Changing a Nanobody's Interface with a DUF1905 Protein

The surface covered by this nanobody lay on a DUF1905 domain-containing protein from Propionibacteriales. It comprised the N-terminal strand, a strand near the C-terminus, the beginning of a helix and adjoining loops. All structures and outcomes described here were computed, and no affinity was measured.

Target sequence: MKFTAELLATGKNTAGFEVPEPVVEALGGGARPKVSVTVNGFTFRTSIARMGGRYLLGVSADRRAEAGVAAGDVLEIDVELDTAPRELDLLHTHRAR

Starting nanobody sequence: QVQLVESGGGPVEAGGSLRLSCAASGRIPSDYVMAWFRQAPGKEREFLSVLDWKYDSTSIADSVKGRFTMSRDPAKITVYLQMNGLKPEDTAVYYCAAPDPRRARRINRPEQYDDWGQGTQVTVSS

In silico complex, binder last:
């Protein structure tokens, strides 16, 4: 799923995106979904958290550096529910783990 | 495939207000994104704002935050740029634009945009 957002400074050394409520609802992972996120061609795994009636997706300083993004950038965010490894956990002892 | 037509430009006094419109027609995808840029004489195009049509969310450039707002008409594919507290340095040609949604990554970069209107002149005088 794709949406447009500004990378907001959320604290002194923290930054993140506000995720539209319809995006969180369409993901289908509940109120704190685990997601795979792509921004500026860089992909990482994280969770969306609900804080003060808003949905926030944090981007660590290391991830901002790897993606080449900074607070104030306006970006296309591609977010998908991260379900692939969890669906496989039903199998007896996964070799790759 | 998309035609963009700006309107509402013209002369305005410093401190005044103006509302620009951009109507889109043609093949409009459901995840359409529309943005406003401006270009003053001798300068590069400057990002002003973007609206994500699907989620009705906007981002406004810091340089105009608090003075400019972007909105849409949900009954037709039209976005607006409300400009308040206009200054002589706001004099520019104002463009409506749409990016290629399959390639765009940095929405505040003009090179990410394929579809452009013809522009509408805004002239702010003292």

Residues are numbered sequentially along each chain, without an antibody numbering scheme. Every change was made in the binder, and each candidate was compared with the reference, the best design up to that point.

The first candidate changed Ala104 to Ser and Arg105 to Ala in CDR3; predicted binding diminished greatly. Ala104 had only grazed target Glu76, whereas Arg105 had rested against target Asn40 and formed a backbone hydrogen bond with Glu76. The candidate had no reliable pose. Losing the long arginine side chain was a plausible cause, but neither change was tested alone.

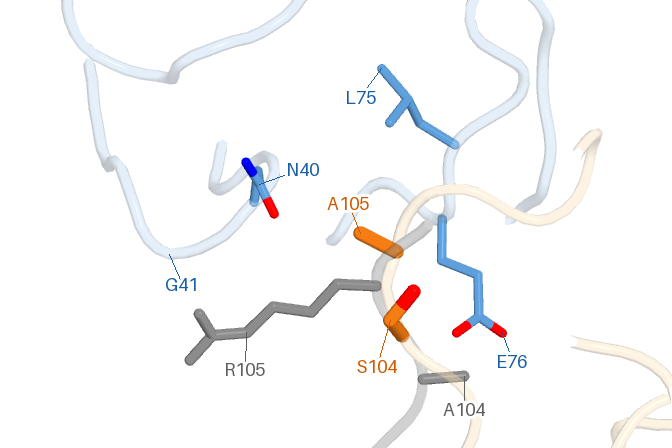
Arg105 to Ala and Ala104 to Ser near target Asn40 and Glu76, with old side chains in gray, new ones in orange and target residues in blue. Here and below, any dashes link polar atoms that lie close in one sampled model; the discussion ignores those that don't recur across predictions.

Changing Tyr55 to Trp and Ser59 to Thr in CDR2 appeared to boost predicted binding greatly. Tyr55 had lain against target Phe3, Pro20, Pro22 and Val23. Tryptophan gave up Pro20 but reached Met1 and hydrogen-bonded to the Lys2 backbone, and its broad ring probably suited this nonpolar patch. Thr59 touched target Val74, as serine had. Both changes entered the reference.

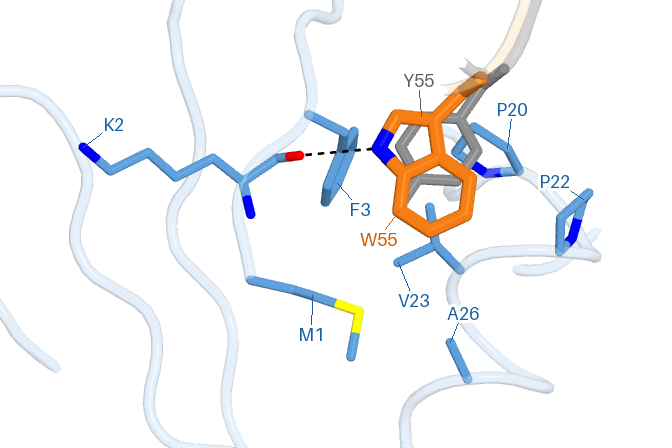
Tyr55 to Trp among target Met1, Lys2, Phe3, Pro22 and Val23.

In silico, the affinity of the candidate with Ala104 to Gly and Arg106 to Phe was on par with the reference. Arg106 had made a salt bridge to target Asp73 and a hydrogen bond to the Gly68 backbone. Phenylalanine instead lay against target Asn40, Val69, Asp73 and Leu75, while Gly104 made no lasting contact. Packing may have offset the lost polar bonds. Neither change was kept.

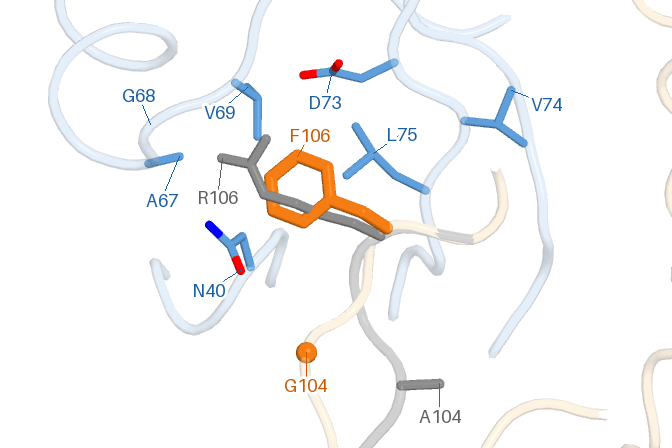
Arg106 to Phe and Ala104 to Gly, with target Asn40, Gly68, Val69, Asp73 and Leu75.

Ile107 to Leu in CDR3 left predicted binding flat. Leucine retained contact with target Thr4 and Val74, including the backbone hydrogen bond to Val74, but lost Leu75 and Glu76. Binder Asn108 gained a bond to the target Gly72 backbone as Arg105 lost its bond to Glu76. The two isomers seemed to serve about equally, and the reference stood.

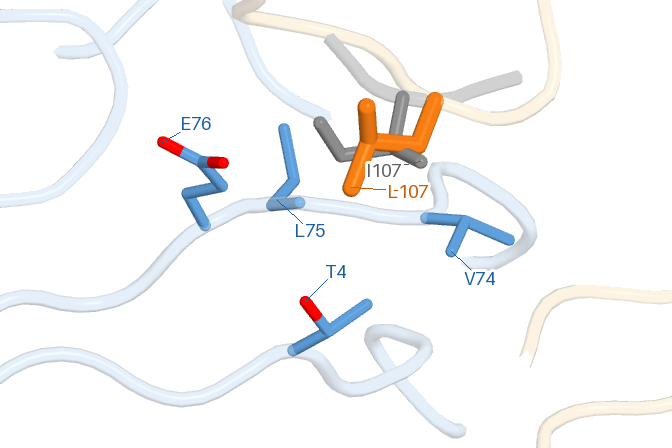
Ile107 to Leu beside target Thr4, Val74, Leu75 and Glu76.

The next candidate returned Trp55 to Tyr; modelled binding diminished. Tyrosine covered the same target residues, Met1, Phe3, Pro22 and Val23, but lacked the hydrogen bond to the Lys2 backbone. Because Thr59 remained, this comparison isolated a benefit of tryptophan, probably from that bond and its larger ring. Trp55 stayed.

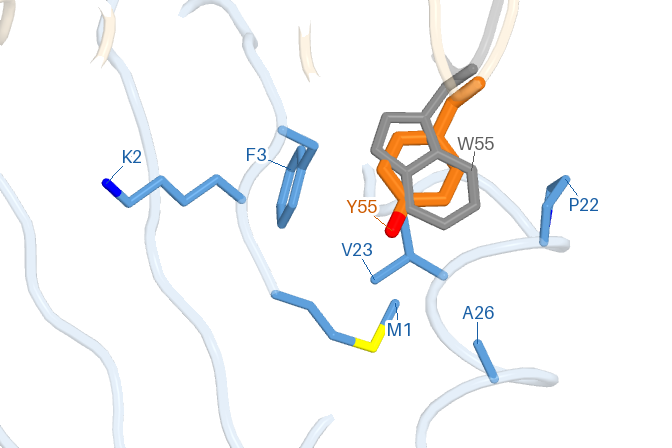
Trp55 to Tyr near target Met1, Lys2, Phe3, Pro22 and Val23.

Asn108 to Ile in CDR3 appeared to compromise predicted binding severely. Asparagine had both touched target Val74 and hydrogen-bonded to its backbone, and with isoleucine no dependable pose emerged. An exposed strand edge offers polar backbone groups that an amide can satisfy and a hydrocarbon side chain cannot, which may explain the loss.

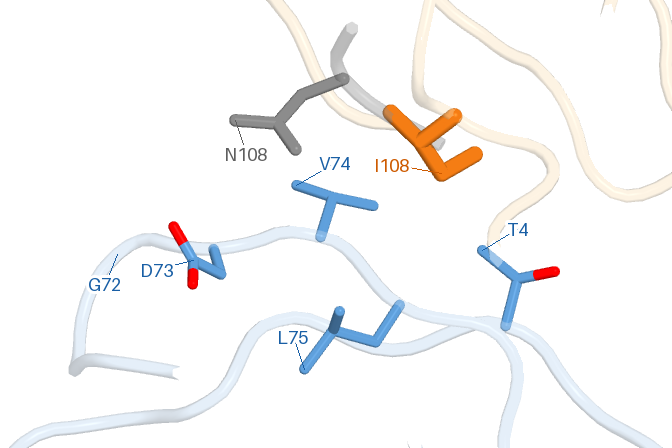
Asn108 to Ile beside target Gly72, Asp73 and Val74.

With Asp52 changed to His in CDR2, computed affinity matched the reference. Aspartate had contacted target Thr4 and hydrogen-bonded to its backbone. Histidine bonded to the Lys2 backbone and leaned on Phe3, apparently trading one hold on the N-terminal strand for another. Asp52 was retained.

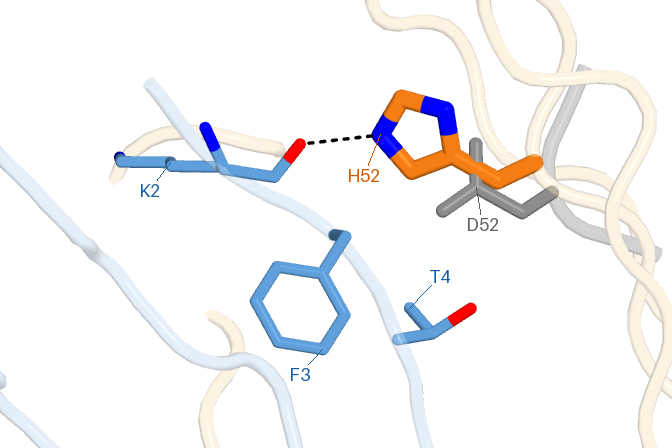
Asp52 to His along target Lys2, Phe3 and Thr4.

Val50 to Leu with Thr59 to Ile, both in CDR2, brought predicted binding down. Leu50 pressed on target Thr4, which valine had only brushed, and Ile59 added Thr4 and Ala5 to its contact with Val74. However, binder Ile107 lost Thr4 and Arg105 lost its bond to Glu76, although Asn108 gained one to Gly72. The added bulk may have displaced CDR3, and the pair was discarded.

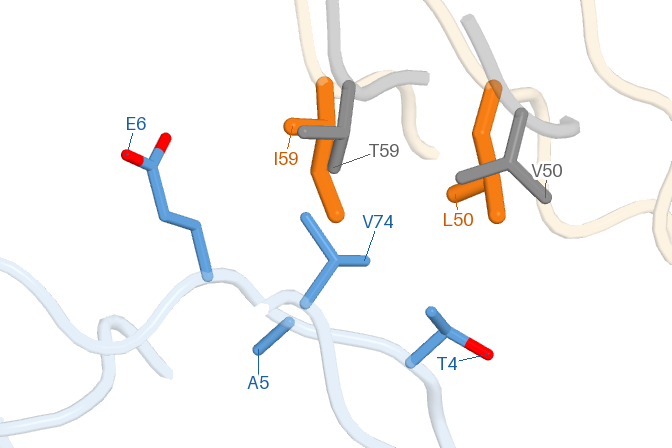
Thr59 to Ile and Val50 to Leu near target Thr4, Ala5 and Val74.

Another candidate combined Val33 to Leu in CDR1 with Ile107 to Ser; predicted binding fell sharply, and no trustworthy pose remained. Val33 had scarcely met target Thr4, while Ile107 had spanned Thr4, Val74, Leu75 and Glu76. A small polar serine would cover little of that surface, though the change at 33 could also have contributed.

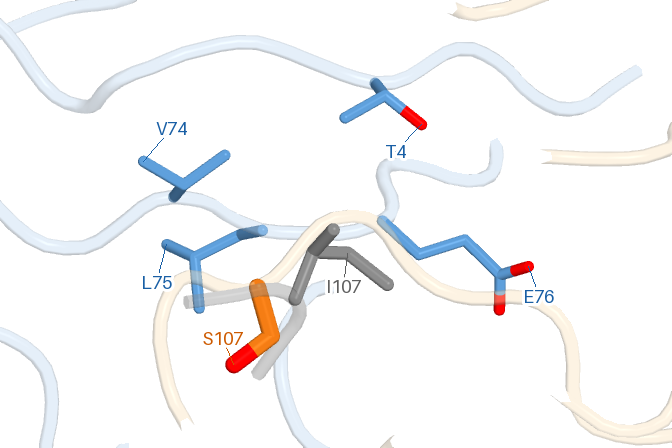
Ile107 to Ser laid onto the earlier design's pose, with target Thr4, Val74, Leu75 and Glu76.

Arg106 to Ile appeared to boost predicted binding. Isoleucine exchanged the bonds to target Asp73 and Gly68 for packing against Asn40, Asp73 and Leu75. Binder Asp52 gained a further hydrogen bond to target Thr4 and the Pro101 backbone gained one to Lys2, while Ile107 lost Leu75. The site evidently did not need a positive charge. Isoleucine may have fitted better than the larger phenylalanine, although that had been tested only alongside Gly104. This candidate became the reference.

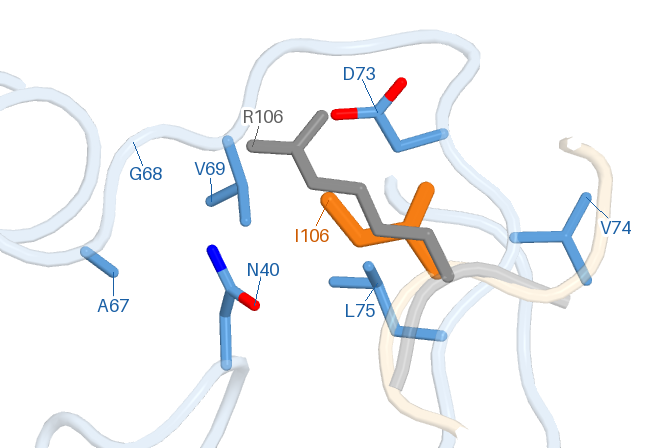
Arg106 to Ile near target Asn40, Gly68, Asp73 and Leu75.

In silico, Ser57 to Leu in CDR2 together with Ile107 to Leu improved affinity over the reference. Ser57 had hardly reached target Thr4, whereas Leu57 settled on Pro20, adding nonpolar contact beside the patch under Trp55. Leu107 kept Thr4 and Val74 and also touched Glu76. Binder Asn108 gained a bond to the target Gly72 backbone and Arg109 a salt bridge to Asp73, while Pro101 released Lys2 and Ile106 released Leu75. The earlier neutral result for Leu107 pointed toward Leu57, but the two might have cooperated. Both were carried forward.

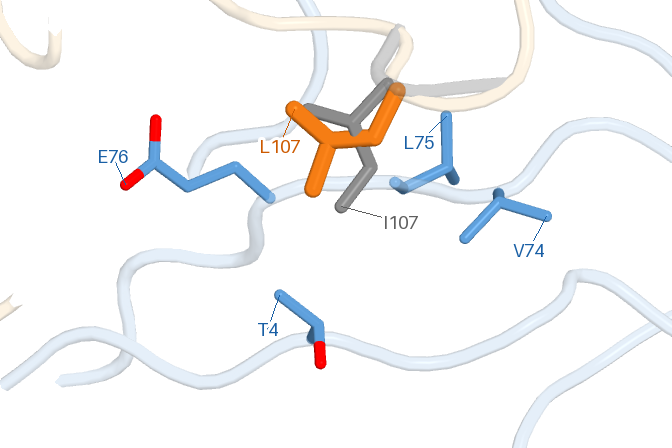
Ile107 to Leu against target Thr4, Val74 and Glu76.

Leu107 to Ser with Asn108 to Leu sent predicted binding far down, leaving no credible pose. These changes removed both the nonpolar cover over target Thr4 and Val74 and the amide of a residue bonded to the Gly72 and Val74 backbones. Either loss might have sufficed.

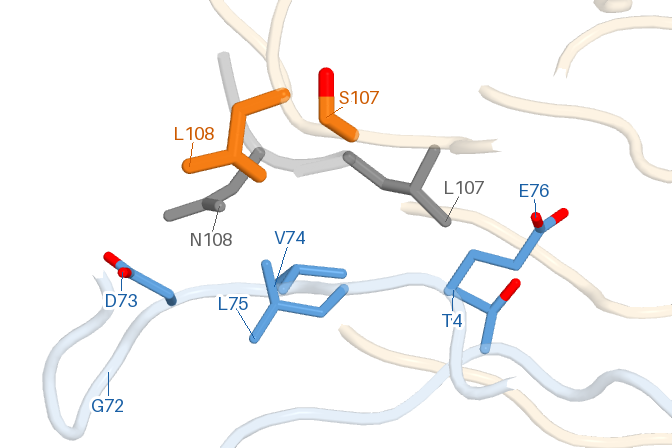
Leu107 to Ser and Asn108 to Leu, with target Thr4, Gly72, Asp73 and Val74.

A further candidate changed Leu57 to Ala and Leu107 to Ile; modelled binding diminished. Alanine no longer reached target Pro20, while isoleucine made the same contacts as leucine. The neighboring shifts also reversed: Pro101 and Ile106 regained their contacts, and Asn108 lost target Gly72 and Arg109 its salt bridge. This again suggested a role for Leu57 without isolating it, and both leucines stayed.

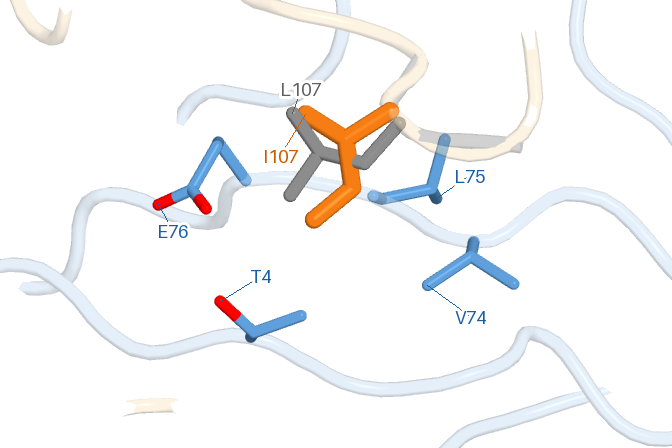
Leu107 to Ile beside target Thr4, Val74 and Glu76.

Asp52 to Tyr with Asn108 to Trp appeared to compromise predicted binding severely. The original residues had hydrogen-bonded to separate target strands, Asp52 at Thr4 and Asn108 at Gly72 and Val74. No reliable pose was found, perhaps because bulky rings could not fit where these short polar side chains had sat.

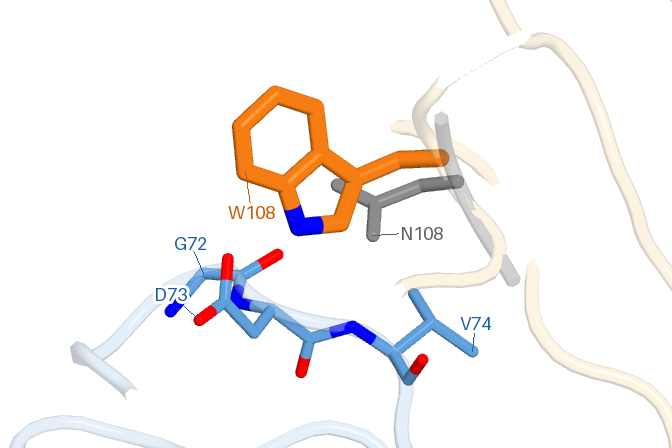
Asn108 to Trp laid onto the earlier design's pose, with target Gly72, Asp73 and Val74.

With Asp52 to Thr and Trp55 to Asn, computed affinity declined steeply. Asn55 preserved the hydrogen bond to the target Lys2 backbone but lost the packing on Met1, Phe3, Pro22, Val23 and Ala26. Thr52 only skimmed Phe3 and Thr4. Binder Val50 and Thr59 picked up contacts with Thr4, while Arg105 lost its bond to Glu76 and Ile106 left Asn40. The Lys2 bond thus seemed insufficient without the ring, although the losses at 52 could have shared the blame.

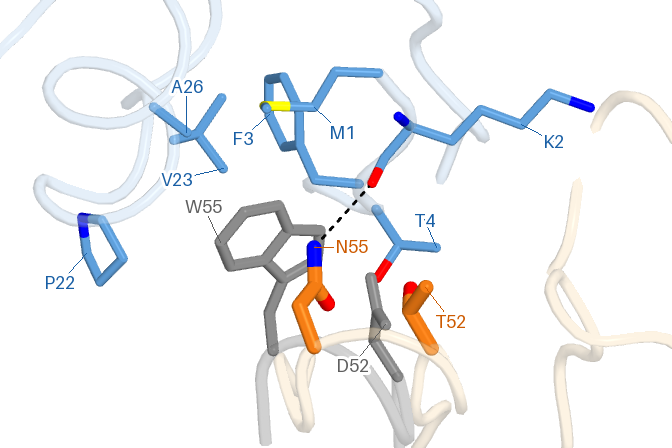
Trp55 to Asn and Asp52 to Thr, with target Met1, Lys2, Phe3, Thr4, Pro22 and Val23.

Leu107 to Lys with Arg109 to Tyr in CDR3 lowered predicted binding. Lysine kept the backbone bond to target Val74 and formed a salt bridge with Glu76, but lost Thr4. Tyr109 replaced the salt bridge to Asp73 with a hydrogen bond, and Ile106 regained Leu75. The new charge pair apparently did not repay the combined losses, and the reference stood.

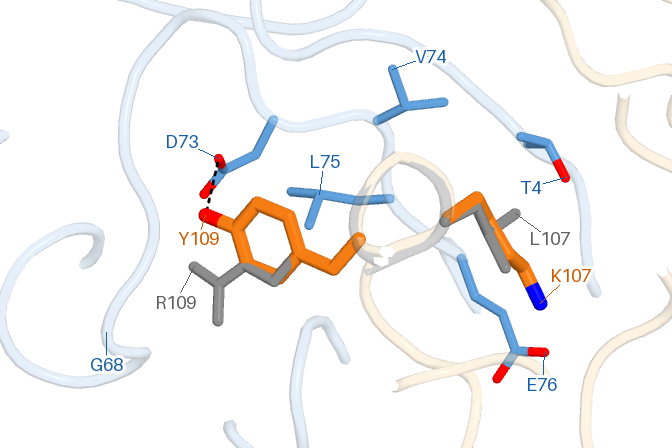
Leu107 to Lys and Arg109 to Tyr near target Thr4, Asp73, Val74 and Glu76.

One candidate paired Leu107 to Pro with Asn108 to Trp; predicted binding diminished greatly, with no dependable pose. Proline lacks the backbone NH with which residue 107 could bond to target Val74, and tryptophan removed the amide beside Gly72 and Val74. Both probably disturbed the pairing of CDR3 with this strand.

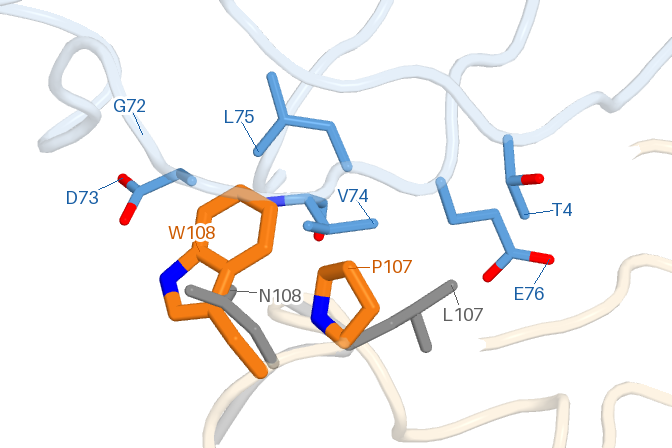
Asn108 to Trp and Leu107 to Pro laid onto the earlier design's pose, with target Gly72, Asp73, Val74 and Glu76.

The best design therefore carried Tyr55 to Trp, Ser57 to Leu, Ser59 to Thr, Arg106 to Ile and Ile107 to Leu. Its modelled interface was confident, and its predicted binding was far better than that of the starting nanobody.

Final nanobody sequence: QVQLVESGGGPVEAGGSLRLSCAASGRIPSDYVMAWFRQAPGKEREFLSVLDWKWDLTTIADSVKGRFTMSRDPAKITVYLQMNGLKPEDTAVYYCAAPDPRRARILNRPEQYDDWGQGTQVTVSS

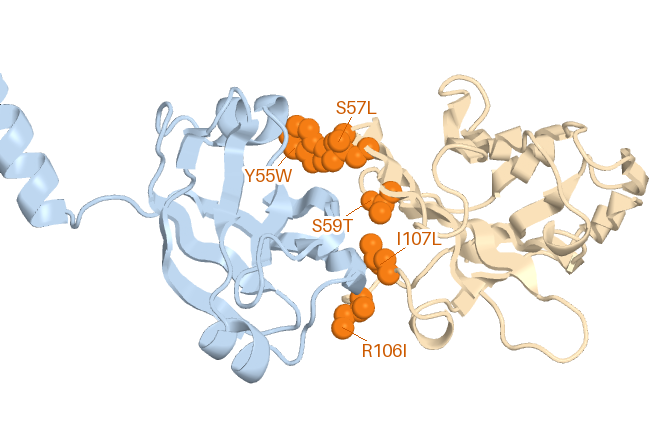
The whole final complex, with the target in pale blue, the binder in pale orange and side chains that differ from the start as orange spheres.

The predictions favored a binder that held two regions of this target. In CDR2, they preferred tryptophan at 55 over the nonpolar patch around target Met1, Phe3, Pro22 and Val23, probably helped by leucine at 57 on Pro20. At 52, aspartate or histidine could hydrogen-bond to the N-terminal strand. In CDR3, they favored backbone pairing of 105 and 107 with target Glu76 and Val74, isoleucine at 106, leucine or isoleucine at 107, and asparagine at 108. Arginines at 105 and 109 were best left in place, on the evidence of paired changes only.

The predictions most consistently disfavored replacing Asn108 with a nonpolar or aromatic residue, since every such candidate lost its reliable pose. Candidates with serine, lysine or proline at 107, a smaller side chain at 55, or added bulk at both 50 and 59 also fared worse.